User: The target is IrrE N-terminal-like domain-containing protein: MSRRKNKGAKVIWRKLGKERAWGQATIGENLIEIDPRLGAKRQLEVLCHEQGHLTFPEKTEAEIDRLGKDLANLLWAQNYRRVLISPNSKPPRIS
The starting binder is a nanobody, numbered sequentially along its chain: QVQLQESGGGLVQAGSSLRLACAATGSTISTYVMGWYRQAPGKQRGMVAIIFSGGSTDYADSVKGRFTISRDNAKNTVYLQMNSLKPEDTATYYCHAMPSDVVGYGYRTPDYWGQGTQVTVSS

Expert: All structures and binding outcomes here are computer predictions rather than measurements.

User: The first variant makes H96T and R108A in the binder's CDR3. His96 rests against the target's Glu58, while Arg108 touches its Glu61 and hydrogen bonds to the backbone of its Pro57 and Lys59. What happens?

Expert: It badly underperforms the starting design in silico and has no reliable placement. Shortening both side chains may remove support along this acidic stretch.

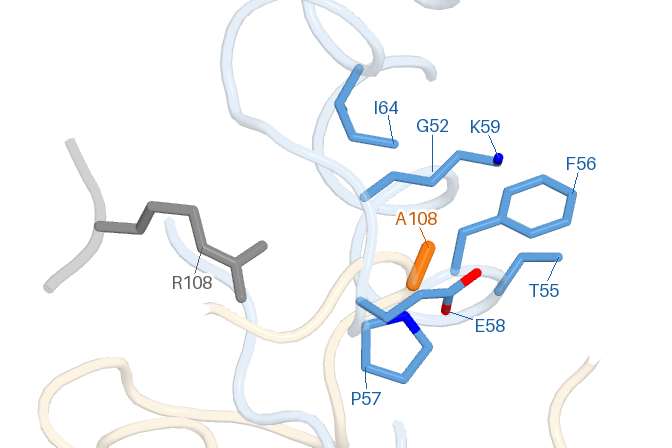
R108A overlaid on the earlier pose near target Pro57, Glu58 and Lys59, with the old side chain gray, the new orange and the target blue. Only one of the repeated predictions is pictured each time, with dashes for its possible hydrogen bonds; the discussion ignores those that don't recur across predictions.

User: What about D101N with G106I in CDR3? Asp101 pairs backbones with the target's Ile27, and the Gly106 backbone hydrogen bonds to the target's Glu61.

Expert: This falls far behind in silico, with no dependable binding geometry. Isoleucine may crowd a spot suited to glycine, though either substitution could be responsible.

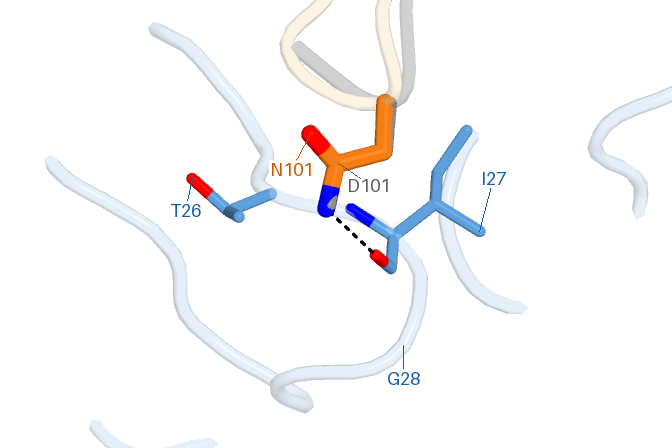
D101N beside target Thr26, Ile27 and Gly28.

User: Next come H96I and V103L. His96 contacts the target's Glu58; Val103, in CDR3, pairs backbones with the target's Ala25 and leans on its His53.

Expert: The pair underperforms heavily in silico, and its position is uncertain. Isoleucine offers the target's Glu58 no polar partner, and leucine lacks valine's strand-favoring branch near the backbone; either might matter.

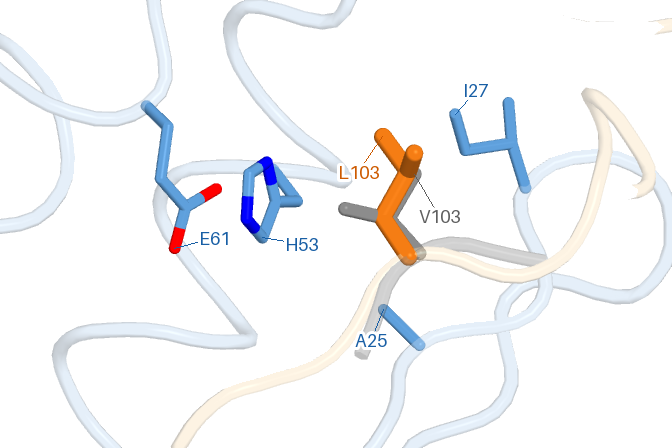
V103L near target Ala25, Ile27 and His53.

User: And V103Y with G104K? Val103 meets the target's Ala25 and His53, while Gly104 just brushes its Gly23, Gln24, Glu50 and Glu61.

Expert: The predicted result is far poorer, and no convincing complex emerges. Tyrosine may be too bulky there, but lysine's effect cannot be separated out.

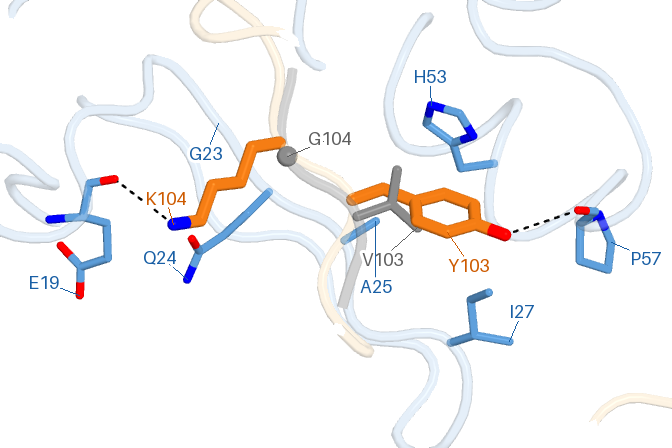
V103Y and G104K near target Glu19, Gln24, Ala25 and His53.

User: How do M98F and D111Y fare in CDR3? Met98 lies against the target's Ile27 and Pro57, and Asp111 grazes its Glu58.

Expert: They underperform by a wide margin in silico, without a trustworthy pose. Two rigid rings may be hard to accommodate here.

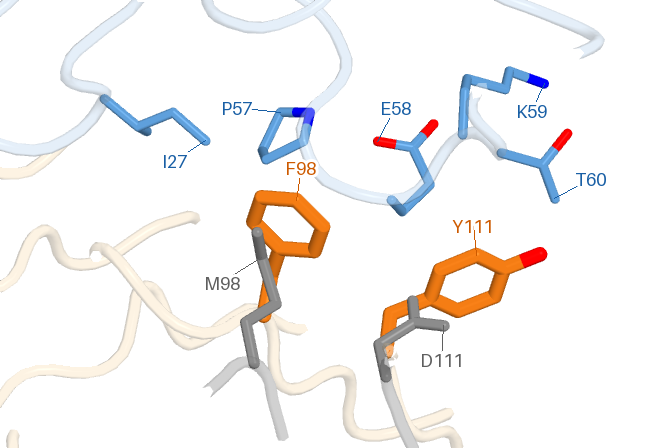
M98F and D111Y near target Ile27, Pro57 and Glu58.

User: What about V103I with G104R? Again, Val103 contacts the target's Ala25 and His53, and Gly104 skims the area around its Gln24.

Expert: This variant outperforms the start in silico and becomes the working design. Ile103 keeps valine's contacts, while Arg104 reaches the target's Glu19, Ala21 and Gln24, hydrogen bonding to the last. The binder's Val33 also meets the target's Ile27. Arginine's reach toward an acidic patch plausibly helps, as may isoleucine's valine-like branching.

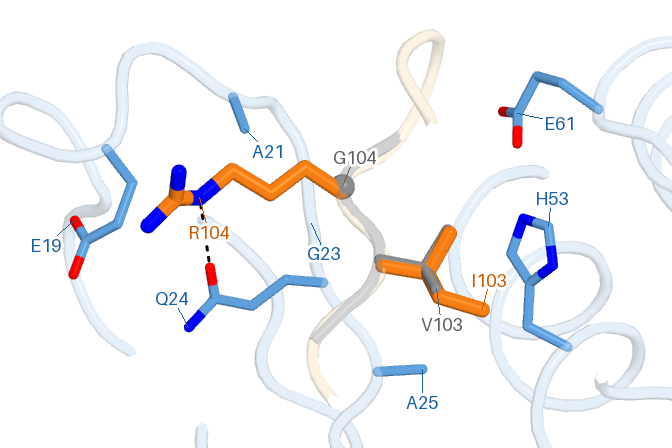
V103I and G104R with target Glu19, Ala21, Gln24, Ala25 and His53.

User: From there, what do D58I and I103Q do? Asp58, in CDR2, touches the target's Met1 and forms a salt bridge with its Arg3. Ile103 contacts its Ala25 and His53.

Expert: They sharply underperform the working design in silico. Ile58 has no lasting contact. Gln103 keeps isoleucine's partners, but the binder's Val33 and Met98 lose the target's Ile27. Both the lost charge pair and looser hydrophobic packing could contribute.

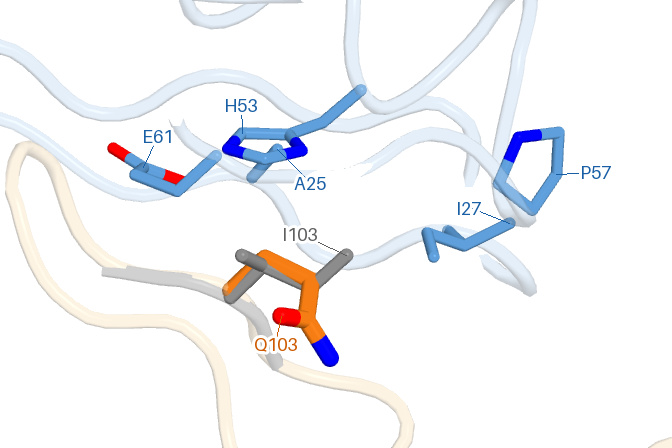
I103Q among target Ala25, Ile27 and His53.

User: And I103E with G106E? Ile103 sits by the target's Ala25 and His53, and Gly106 bonds through its backbone to the target's Glu61.

Expert: In silico this does much worse, and the binder cannot be placed with confidence. Added negative charges near the target's Glu61 probably meet repulsion.

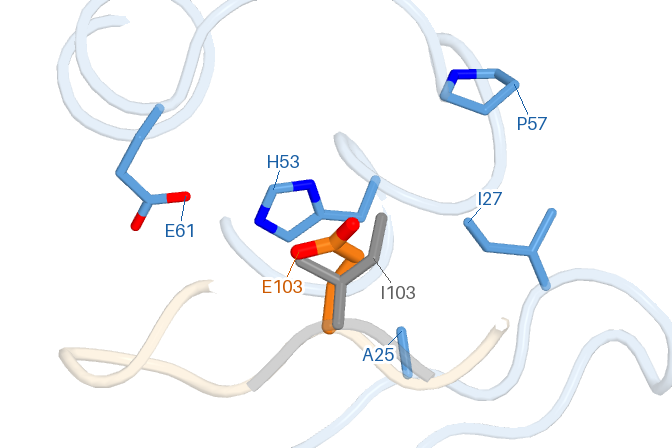
I103E near target Ala25, His53 and Glu61.

User: Next are D101I and Y107H in CDR3. Asp101 rests on the target's Ile27 and pairs with its backbone; Tyr107 lightly touches its Glu61.

Expert: The variant underperforms severely in silico. Its pose is too uncertain for contacts to explain why.

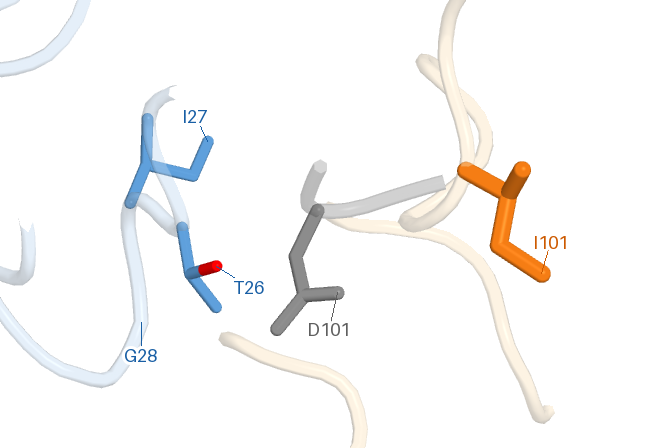
D101I overlaid on the earlier pose beside target Thr26, Ile27 and Gly28.

User: What about F52Y with M98L? Phe52, in CDR2, lies against the target's Arg3, Ile27 and Gly28, and Met98 against its Ile27 and Pro57.

Expert: Together they outperform the working design in silico and are carried forward. Tyr52 keeps the target's Ile27 and Gly28, while Leu98 only grazes methionine's former partners. The binder's Ile103 now meets the target's Ile27, and its Tyr107 hydrogen bonds to the target's Arg20 backbone. The gain may come from CDR3 settling differently, since neither new residue adds a contact.

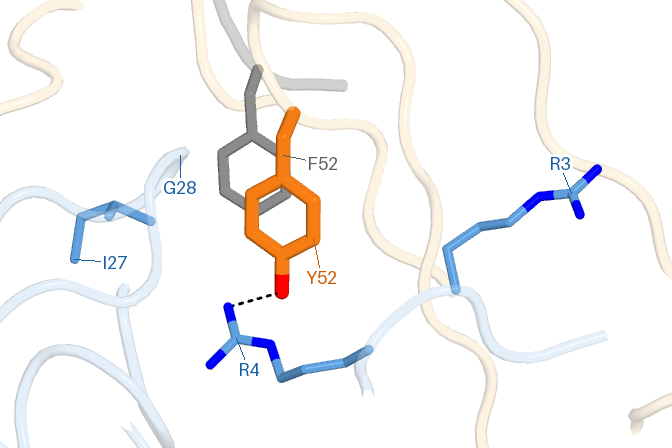
F52Y near target Arg3, Arg4, Ile27 and Gly28.

User: How about T57L and D101Y? Thr57, in CDR2, brushes the target's Arg4. Asp101 hydrogen bonds to the backbone of its Ile27 and Gly28.

Expert: This underperforms in silico. Leu57 makes no persistent contact. Tyr101 keeps the backbone pairing and lies on the target's Thr26, but loses the bond to its Gly28, which the new packing may not repay.

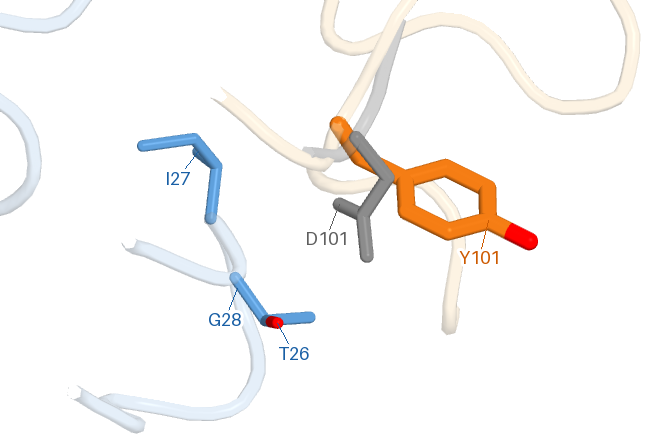
D101Y beside target Thr26, Ile27 and Gly28.

User: And Y52R with Y59F in CDR2? Tyr52 covers the target's Ile27 and Gly28, while Tyr59 just reaches its Ser2.

Expert: The prediction drops far below the working design. Arg52 retains only the target's Ile27, and Phe59 has no stable contact. A flexible, charged chain probably covers this patch less well than a ring.

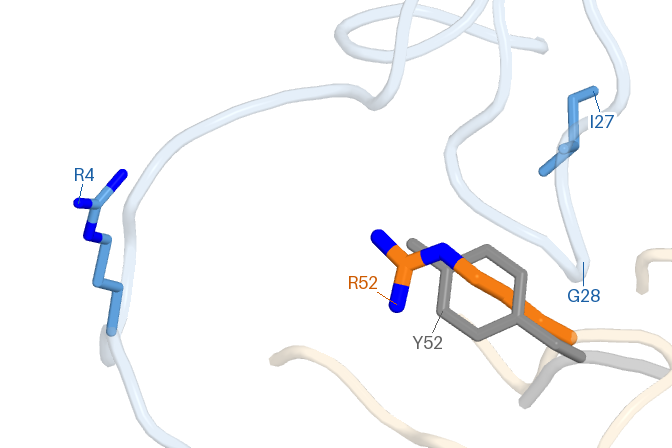
Y52R near target Arg4, Ile27 and Gly28.

User: What if Y59F comes with T57S? Tyr59 and Thr57 lightly touch the target's Ser2 and Arg4, respectively.

Expert: This roughly matches the working design in silico and is not adopted. Ser57 grazes the target's Arg3, and Phe59 its Ser2. Both positions seem peripheral, which points to Y52R as the previous variant's main liability.

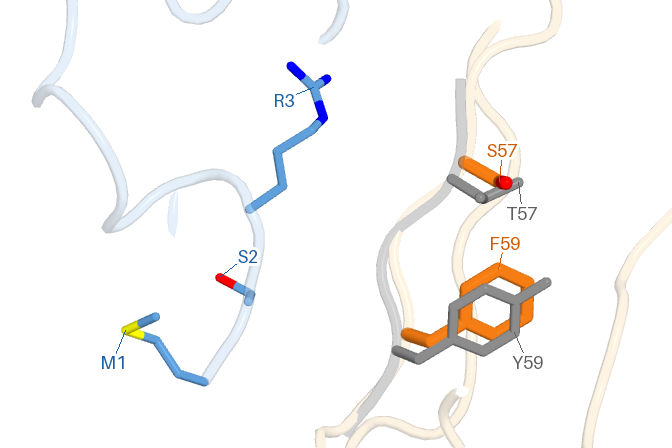
T57S and Y59F near target Met1, Ser2 and Arg3.

User: Next are D58S and D111E. Asp58 now rests on the target's Arg4 and hydrogen bonds to its backbone; Asp111 skims the target's Glu58.

Expert: They underperform greatly in silico. Ser58 loses steady contact, and Glu111 only brushes the target's Glu58 and Thr60. The binder's Val33 and Ile50 lose the target's Ile27 and Pro57, respectively, and its Asp101 loses the target's Gly28. Releasing the basic N-terminus may loosen the whole interface, though Glu111 could contribute.

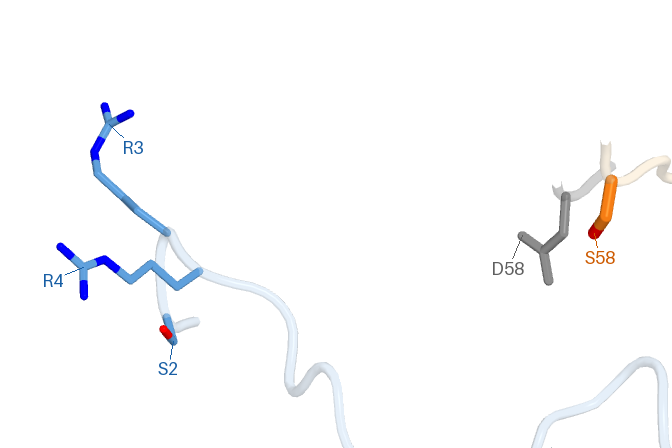
D58S beside target Ser2, Arg3 and Arg4.

User: What do V102D and R104G do in CDR3? Val102 lies on the target's Gln24 and Thr26, and Arg104 contacts its Glu19, Ala21 and Gln24.

Expert: The variant trails far behind in silico, with no credible docked arrangement. Aspartate suits strand pairing poorly and glycine gives up arginine's reach, so both may hurt.

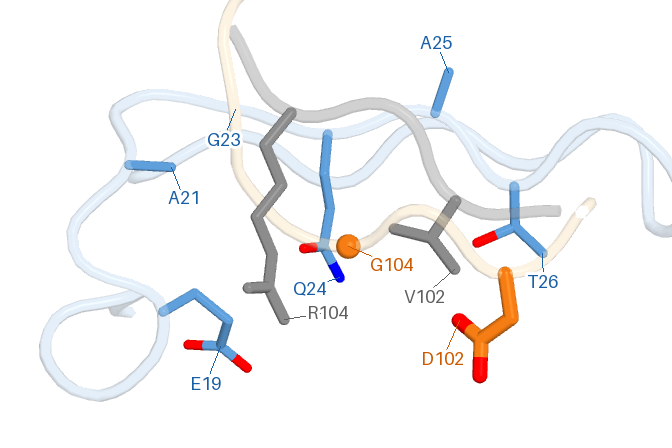
V102D and R104G overlaid on the earlier pose near target Glu19, Gln24 and Thr26.

User: And D58Q with Y105V? Asp58 holds the target's Arg4. Tyr105, in CDR3, nestles among the target's Trp22, Gly23, Val46 and His49, hydrogen bonds to its Glu45, and uses its own backbone to bond with the target's Gly23 and Glu50.

Expert: This underperforms by a large margin in silico. Gln58 finds no steady partner. Val105 keeps the backbone bonds but loses the target's Trp22, Val46 and Glu45. Valine probably underfills the pocket, although the lost charge at binder position 58 may also count.

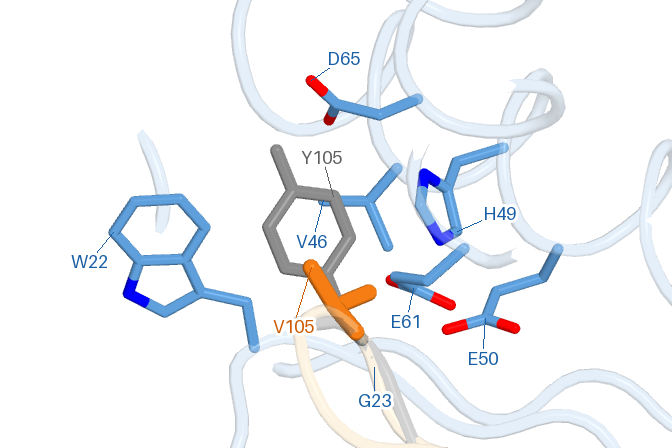
Y105V among target Trp22, Gly23, Val46, His49 and Glu50.

User: What about S56Q and D58Y in CDR2? Ser56 has no regular target contact, while Asp58 engages the target's Arg4.

Expert: In silico the pair fares far worse. Gln56 just reaches the target's Gly28, and Tyr58 skims its Met1 and Arg3. Every tested replacement of the binder's Asp58 accompanies a large drop, suggesting its charge matters, though none comes alone.

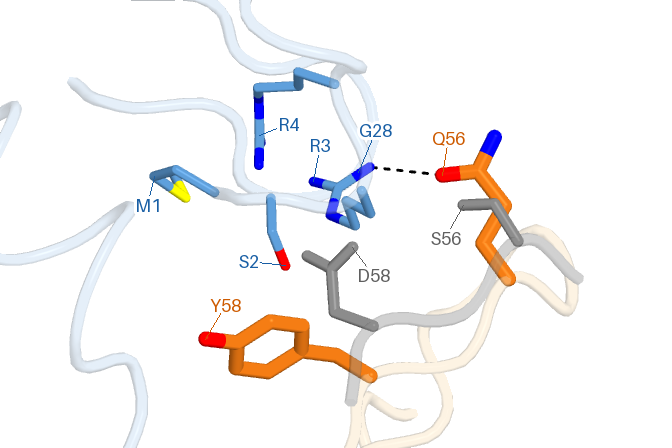
S56Q and D58Y near target Met1, Arg3, Arg4 and Gly28.

User: How do L98I and R104G compare? Leu98 grazes the target's Ile27 and Pro57; Arg104 spans its Glu19, Ala21 and Gln24.

Expert: They strongly underperform in silico. Ile98 rests on the target's Pro57, Gly104 makes only glancing contacts, and the binder's Asp101 loses its bond to the target's Gly28. Removing arginine is the likelier cause, but it is not isolated.

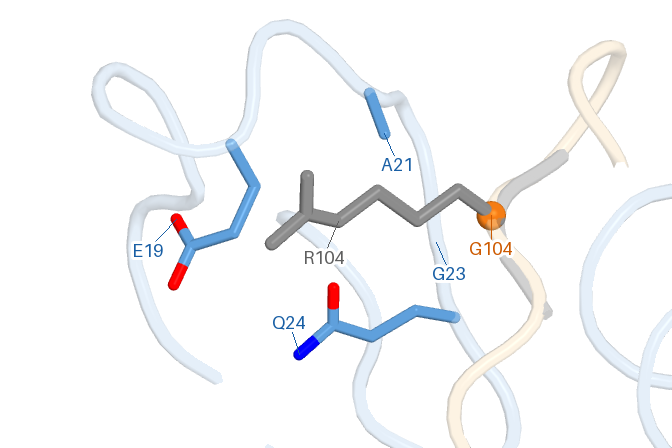
R104G near target Glu19, Ala21, Gly23 and Gln24.

User: And T57S with R104N? Thr57 brushes the target's Arg4, and Arg104 lies along its Glu19, Ala21 and Gln24, hydrogen bonding to the last.

Expert: This variant falls well short in silico, a large loss. Ser57 grazes the target's Arg3, and Asn104 keeps only its Ala21. The binder's Tyr107 loses the target's Arg20, although its Arg108 regains bonds to the backbone of the target's Pro57 and Lys59. Since T57S appeared tolerated earlier, the short, neutral asparagine is probably responsible.

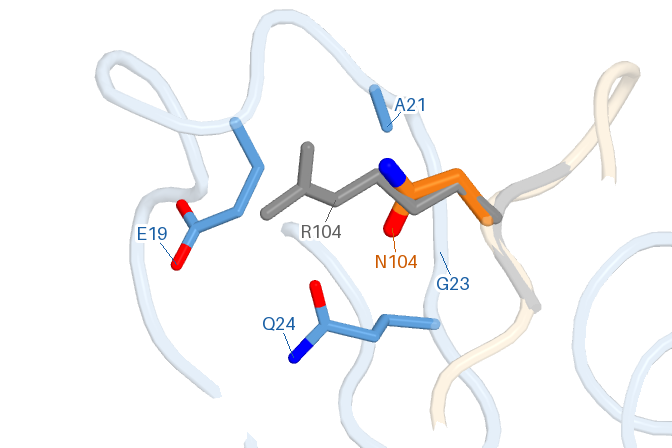
R104N near target Glu19, Ala21, Gly23 and Gln24.

User: Which design comes out best, and what does this target want?

Expert: The working design carrying F52Y, M98L, V103I and G104R far outperforms the start in silico, with a confidently predicted interface: QVQLQESGGGLVQAGSSLRLACAATGSTISTYVMGWYRQAPGKQRGMVAIIYSGGSTDYADSVKGRFTISRDNAKNTVYLQMNSLKPEDTATYYCHALPSDVIRYGYRTPDYWGQGTQVTVSS

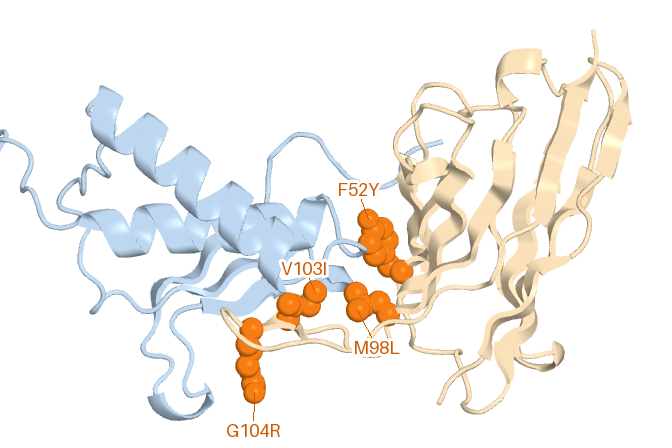
The final complex, with the target pale blue, the binder pale orange and the substituted side chains as orange spheres.

The predictions favor a CDR3 whose residues 101, 103 and 105 pair backbones with the target's Ile27, Ala25 and Gly23. Along that binder stretch they favor Asp101, branched hydrophobic side chains at 102 and 103, a long, positive arginine at 104 reaching the target's Glu19 and Gln24, tyrosine at 105 filling the pocket by the target's Trp22, and glycine at 106.

Elsewhere on the binder, they favor an aromatic ring at 52 over the target's Ile27 and Gly28, and aspartate at 58 beside its basic N-terminus. The binder's Tyr37, His96 and Trp113 stay around the target's Glu58, while its positions 57 and 59 seem to tolerate conservative changes.

Because every substitution comes in a pair, individual preferences remain inferences. The predictions argue against adding acidic residues at binder positions 102, 103 or 106, placing large rings at 98 or 103, shortening 104 or 105, and removing the charge at 58.